Side-chain swaps in a minibinder against a Sordariomycetes Nudix domain protein

The starting design was a helical minibinder of 72 residues that rested its third and fourth helices against a Nudix domain-containing protein from Sordariomycetes. No binder described here was made or assayed, and all structures and binding effects are computed predictions.

Target sequence: MHPSFLSLAACFVLAVGANPVKPGSVDEGGSRSRCGVVAFEGNGKVWMVHSKADGLILPKGGYDSDKDSNMEDCVVREAKEEAGVDVIRSSIVALSVDDGSVHWFKCKVSGHGTRTDASLEGRKPPRALPVADAMTELKKDSKGKKKGMQKALKAATK

Starting binder sequence: NREEIIRRMLERARRMKNEKLLRMIRRLQGASGEEFEDVMFDLAYEIAEIRIEEDSEDIEELARLFNQLFAQ

Folding the sequences together gives this model.
């Protein structure tokens, strides 16, 4: 047990300003909670990853109760797994974005290396793109699946 | 510097004869704080829409200038 129950409970209540879905919960449609991240490099670039189906997207993935104790753990893990980036944990900020079971965060990266999700071997490498280029890629959205990501990028650039 | 980058963005918007871009970029010149950030986002979104529809050197240079401005 990391912090005391009172300290941990107070932090959760005081630190959460938006309507977060509880870690590991399932939404009304049966989808488990996910974390997504707008990961900034220090030169105004945003880390993106290649989806088989949707082209360039922002990193996101399911909360894993076996590995994650909170949503910040989810962000750190998913950013490393999918984009190979090392998140500065203290920089993680929840974004006020309504995207169903996906909870969006912004953060800063301290470095990058090889993504750790072996199932992504053979896919094009992650890319850090300037904001206008990232928005352009997110607007390539004929299936309408990137609307939440567009909202997240908007919220993160404020 | 910021003023020079915005001036060049105006030049490109004029060459494109795009009144919406001109209005948005002129708002940047007069904006500060939260309004500046709001206009920057609206501009990013508008530039992205145009880039999907057009293949022109003017919109690509505008995007490049925008990225320089954002990175400051």

The binder's third helix ran along the target's Met135, Thr136 and Lys139, with salt bridges from binder Asp38 to target Lys158 and from binder Arg51 to target Asp133. Its fourth helix covered the target's Pro130, Val131 and Ala132. Each mutant was built on, and compared with, the best design so far, called the current lead.

The binder with Tyr45Asn and Asn67Val was predicted to be a far weaker hit than the starting design. Tyr45 had packed against the target's Met135 and Lys139 and hydrogen-bonded to the lysine, while Asn67 had hydrogen-bonded to the backbone of target Ala132. The mutant could not be placed reliably. Valine's side chain cannot hydrogen-bond and asparagine lacks tyrosine's reach, so either swap could have been responsible.

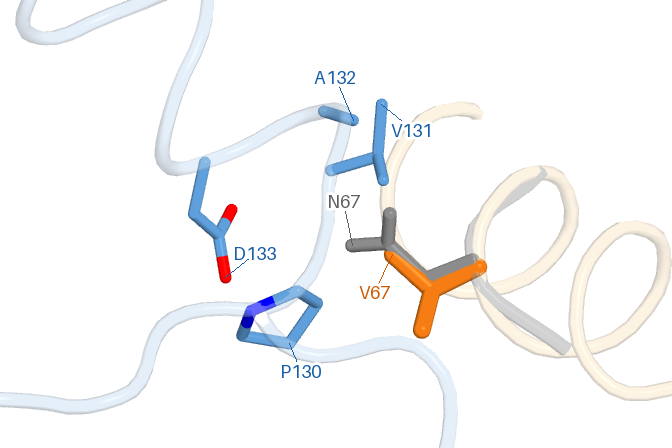
Asn67Val overlaid on the earlier pose near target Pro130 to Asp133, with the old side chain gray, the new one orange and target residues blue. Only one of the repeated predictions is pictured each time, with dashes for its possible hydrogen bonds; a bond that most other predictions lack is treated as absent in the text.

Given Arg51Leu and Phe66Leu, the binder was expected to bind much less readily. Arg51 had paired with the target's Asp133 and hydrogen-bonded to its Thr136, and Phe66 had rested on its Ala132. No trustworthy pose emerged. Leucine can make neither of arginine's polar interactions, a plausible cause, although the swaps were not separated.

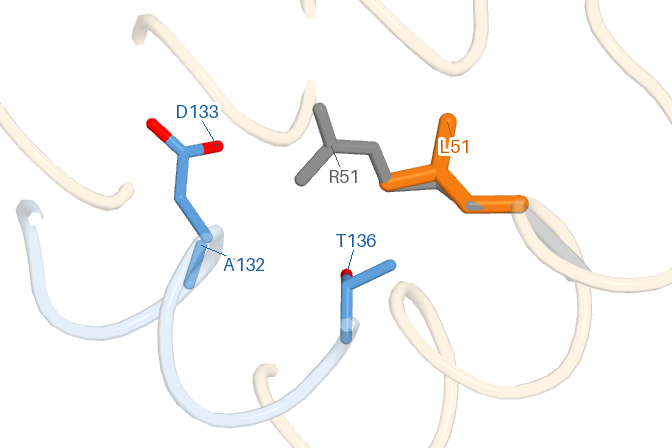
Arg51Leu overlaid on the earlier pose, with target Ala132, Asp133 and Thr136.

When Arg51Pro and Phe66Arg were modeled, the complex was greatly destabilized and its arrangement uncertain. Proline removed the same polar group and may have distorted the third helix, while arginine put a charge where a ring had met the target's nonpolar Ala132.

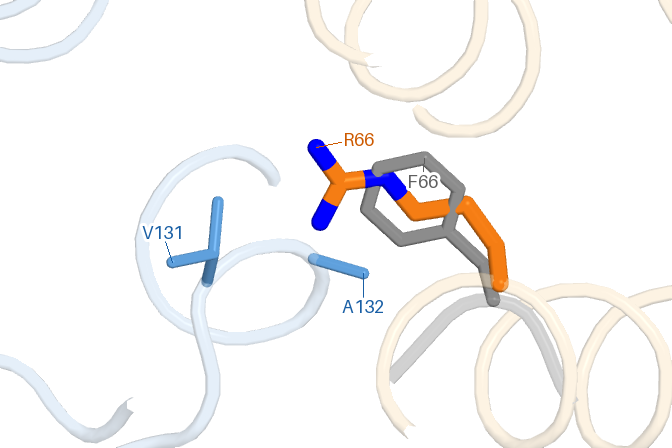
Phe66Arg overlaid on the earlier pose, with target Val131 and Ala132.

All told, the Phe70Met mutant was predicted to bind far more weakly. Phe70 had nestled against the target's Gly44, Val131 and Thr157, and the mutant had no dependable pose. Since methionine is also hydrophobic, the result suggested that the flat, rigid ring mattered.

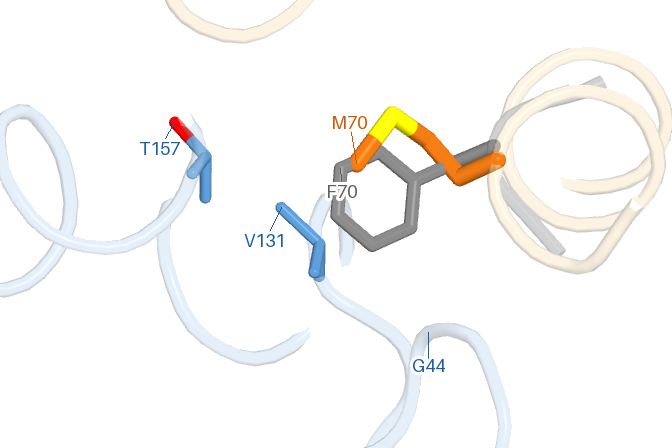
Phe70Met with target Gly44, Val131 and Thr157.

The computed affinity of Tyr45Trp came out behind that of the current lead. Tryptophan's larger ring may have fitted poorly where tyrosine had lain against the target's Met135 and Lys139, and it lacks the hydroxyl, but the pose was too uncertain to tell.

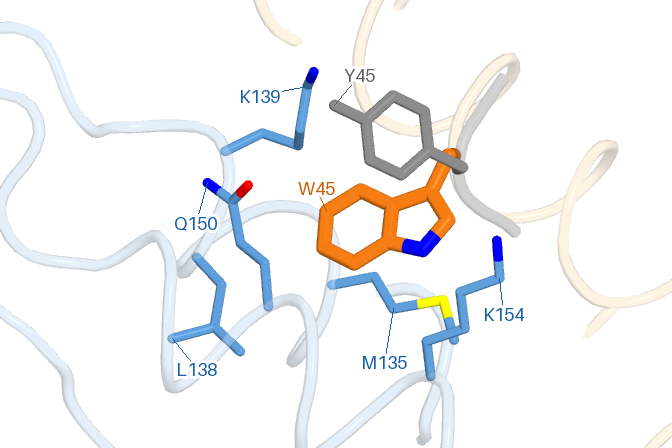
Tyr45Trp with target Met135, Lys139, Gln150 and Lys154.

The binder with Ala44Ser and Tyr45Asn was a weaker predicted hit, again without a reliable placement. Ala44 had only grazed the target's Met135. Serine added polarity beside that nonpolar side chain, and short, neutral asparagine probably could not replace tyrosine's contacts; either might explain the loss.

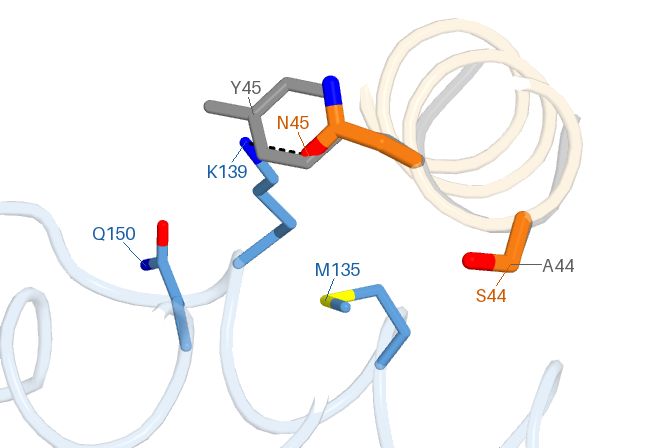
Ala44Ser and Tyr45Asn with target Met135, Lys139 and Gln150.

With Phe70Arg, the binder was expected to engage the target far less readily. Its pose was unresolved, but a flexible, charged side chain seemed ill suited to the largely nonpolar spot beside the target's Gly44 and Val131.

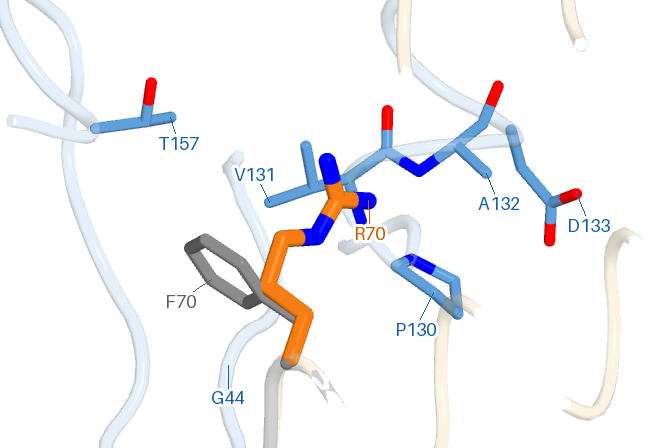
Phe70Arg overlaid on the earlier pose, with target Gly44, Val131 and Thr157.

Modeling Phe70Ile destabilized the complex severely and left no credible pose. Isoleucine is hydrophobic but short and branched. Together with methionine and arginine, it implied that spanning the target's Gly44, Val131 and Thr157 depended on phenylalanine's size and shape.

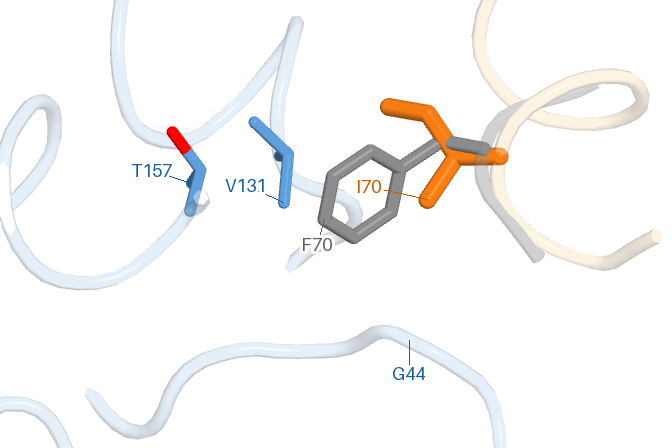
Phe70Ile with target Gly44, Val131 and Thr157.

The Phe66Met mutant was predicted to bind about as strongly as the current lead and was not retained. Methionine only brushed the target's Ala132, where the ring had packed. Binder Phe70 lost contact with target Gly44 and Thr157, while binder Arg51 gained packing on target Thr136. Position 66 thus appeared more tolerant than position 70.

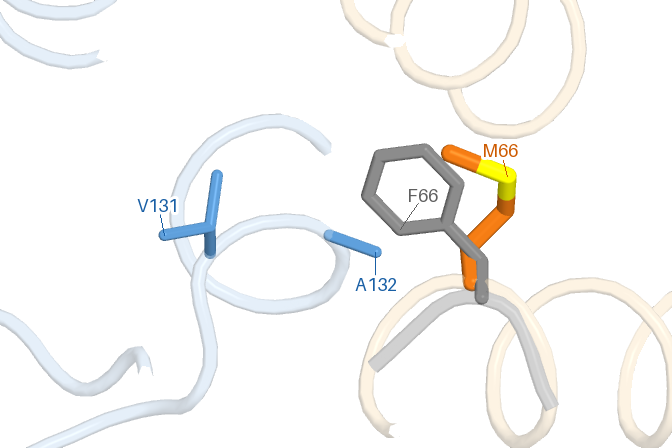
Phe66Met with target Val131 and Ala132.

The predicted affinity of Glu37Trp came out ahead, and this mutant became the current lead. Glutamate had scarcely reached the target's Lys158, and tryptophan scarcely reached its Thr157. Such faint contacts did not explain the gain.

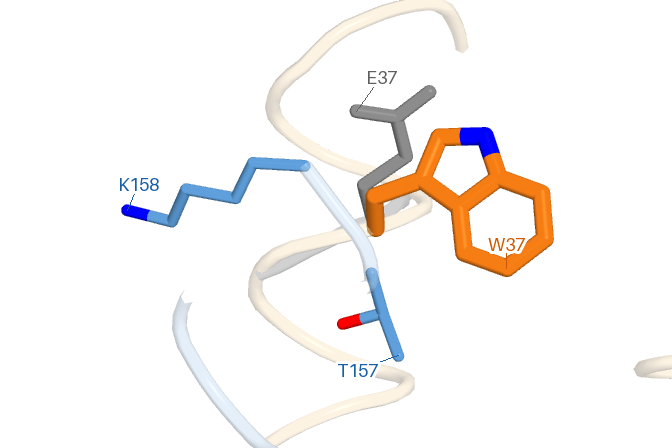
Glu37Trp with target Thr157 and Lys158.

The binder with Ala44Leu and Phe66Tyr was a stronger predicted hit, and both swaps were carried forward. Where alanine had grazed the target's Met135, leucine packed against its Val131, Ala132 and Met135, apparently filling a hydrophobic gap. Tyr66 kept the current lead's contact with target Val131 but not with Ala132. Binder Arg51 gained a hydrogen bond to the target's Ala132 backbone and packing on its Thr136, whereas binder Tyr45 lost its bond to target Lys139 and binder Ala48 left target Thr136. The added packing made leucine an attractive explanation, but neither swap was tried alone.

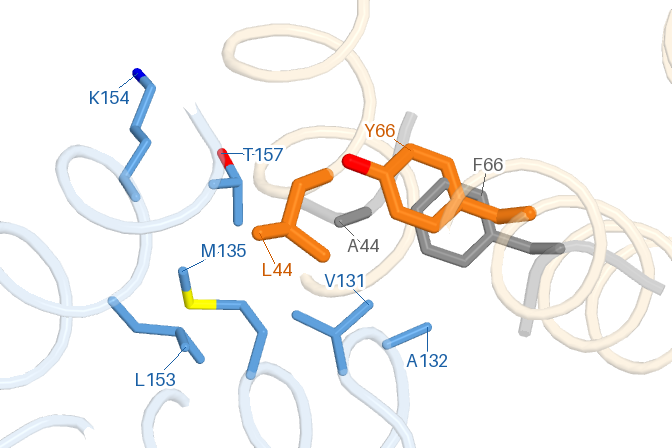
Ala44Leu and Phe66Tyr with target Val131, Ala132, Met135, Lys154 and Thr157.

Carrying Tyr45Glu, the binder was expected to bind more readily, and it became the current lead. Tyrosine by then lay against the target's Met135, Gln150 and Lys154. Glutamate instead packed against target Lys139 and Lys154 and formed salt bridges to them. Its negative charge, which neither asparagine nor tryptophan had offered, probably suited the flanking lysines.

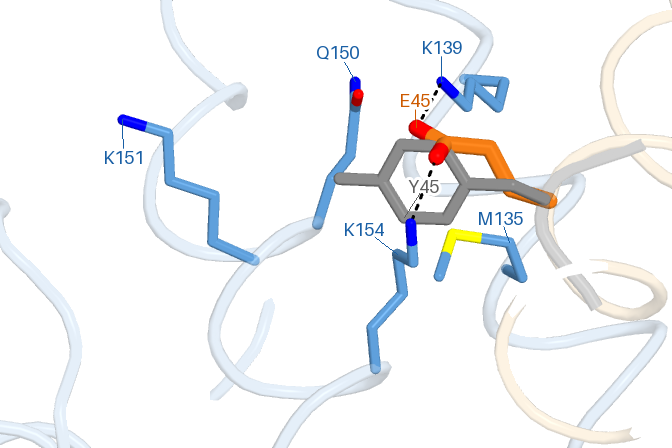
Tyr45Glu with target Met135, Lys139, Gln150 and Lys154.

When Ala48Lys was modeled, the complex was heavily destabilized and could not be positioned with confidence. Alanine had sat directly on the target's Met135. A long, positive side chain probably lacked room there and may have been repelled by target Lys139.

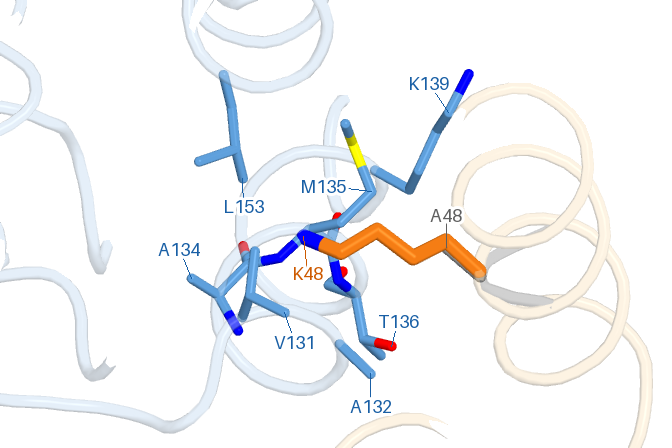
Ala48Lys overlaid on the earlier pose, with target Ala132, Met135, Thr136 and Lys139.

Overall, the mutant with Glu45Leu and Ala71Leu was predicted to bind more weakly. Leu45 packed on the target's Met135 and Lys154 but gave up the salt bridges, and Leu71 only skimmed target Asn43 and Gly44, much as alanine had skimmed Asn43. Binder Phe41 gained contact with target Thr157, but binder Glu49 lost its packing on target Lys139, and binder Phe70 drew away from target Phe40 and Gly44. The lost charge was a likely cause, though Leu71 may also have disturbed its neighbor.

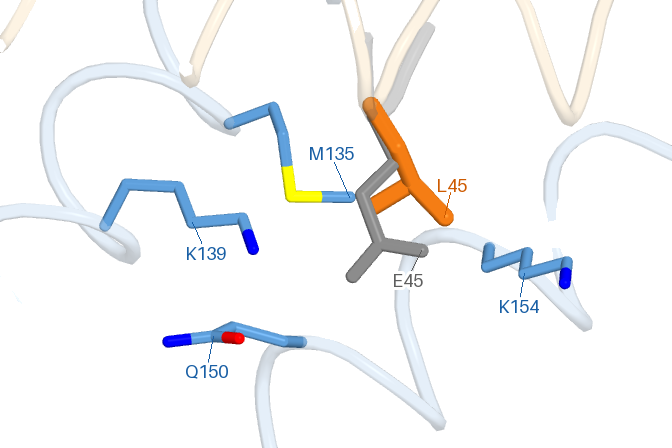
Glu45Leu with target Met135, Lys139, Gln150 and Lys154.

With Phe41Ala and Glu49Asp, computed affinity came out ahead, and the pair was kept. Alanine still packed against the target's Lys154 and Lys158, and aspartate preserved the packing and salt bridge with its Lys139. Binder Asp42 gained a salt bridge to target Lys154, while binder Glu45 stopped packing on that lysine but remained paired with it. Removing the ring may have let the lysine reach Asp42, although the swaps were not isolated.

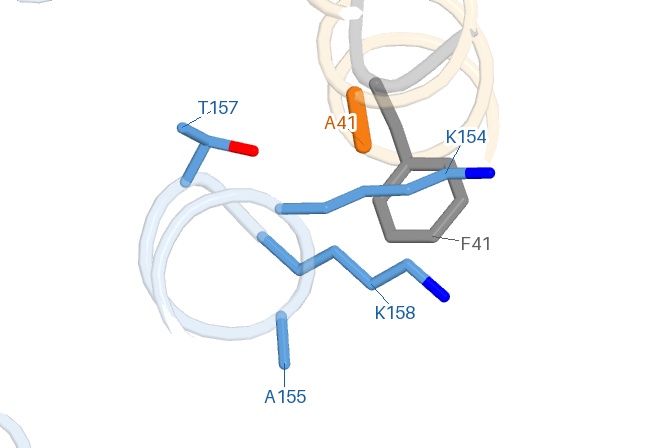
Phe41Ala with target Lys154, Ala155, Thr157 and Lys158.

The binder with Trp37Phe was predicted to be a comparable hit, so tryptophan stayed. In the current lead Trp37 packed on the target's Lys158, and phenylalanine did likewise, suggesting that either ring could lie along the lysine's hydrocarbon stem.

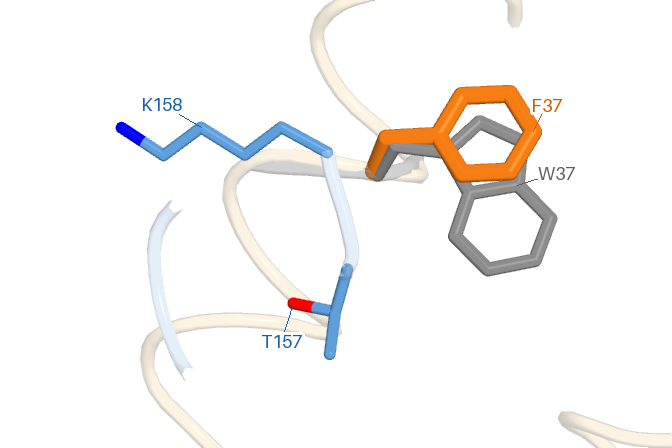
Trp37Phe with target Thr157 and Lys158.

The best design overall combined Glu37Trp, Phe41Ala, Ala44Leu, Tyr45Glu, Glu49Asp and Phe66Tyr. It was predicted to bind far better than the starting design, with a confidently modeled interface.

Final binder sequence: NREEIIRRMLERARRMKNEKLLRMIRRLQGASGEEFWDVMADLLEEIADIRIEEDSEDIEELARLYNQLFAQ

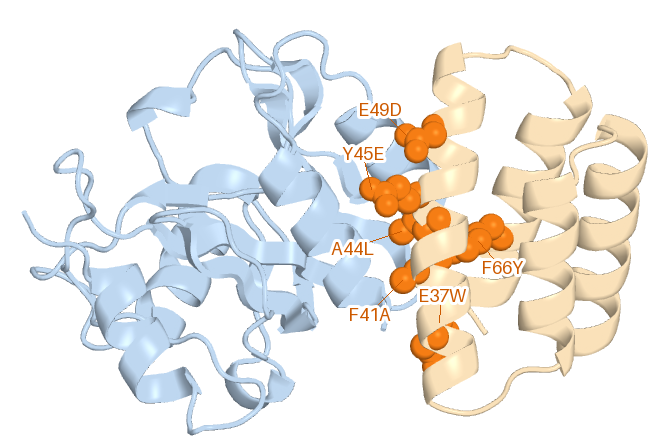
The whole final complex, with the target pale blue, the binder pale orange and the side chains that differ from the start as orange spheres.

The predictions favored a binder that covered the target's hydrophobic patch at Val131, Ala132 and Met135 and met the surrounding lysines with acidic side chains. On the patch, the preferred binder residues were phenylalanine at 70, a small alanine at 48 and, on the evidence of a paired swap, leucine at 44. Around it, Glu45 paired with target Lys139 and Lys154, supported by Asp38, Asp42 and Asp49 against target Lys158, Lys154 and Lys139, respectively. Binder Arg51 and Asn67 supplied polar anchors to target Asp133 and the backbone around Ala132, though each was replaced only alongside another swap. Binder position 37 accepted either ring tried, position 66 allowed some latitude, and position 41 did not need a ring. The predictions argued against nonaromatic side chains at 70, a long positive one at 48, giving up the acid at 45, and nonpolar replacements for the polar anchors.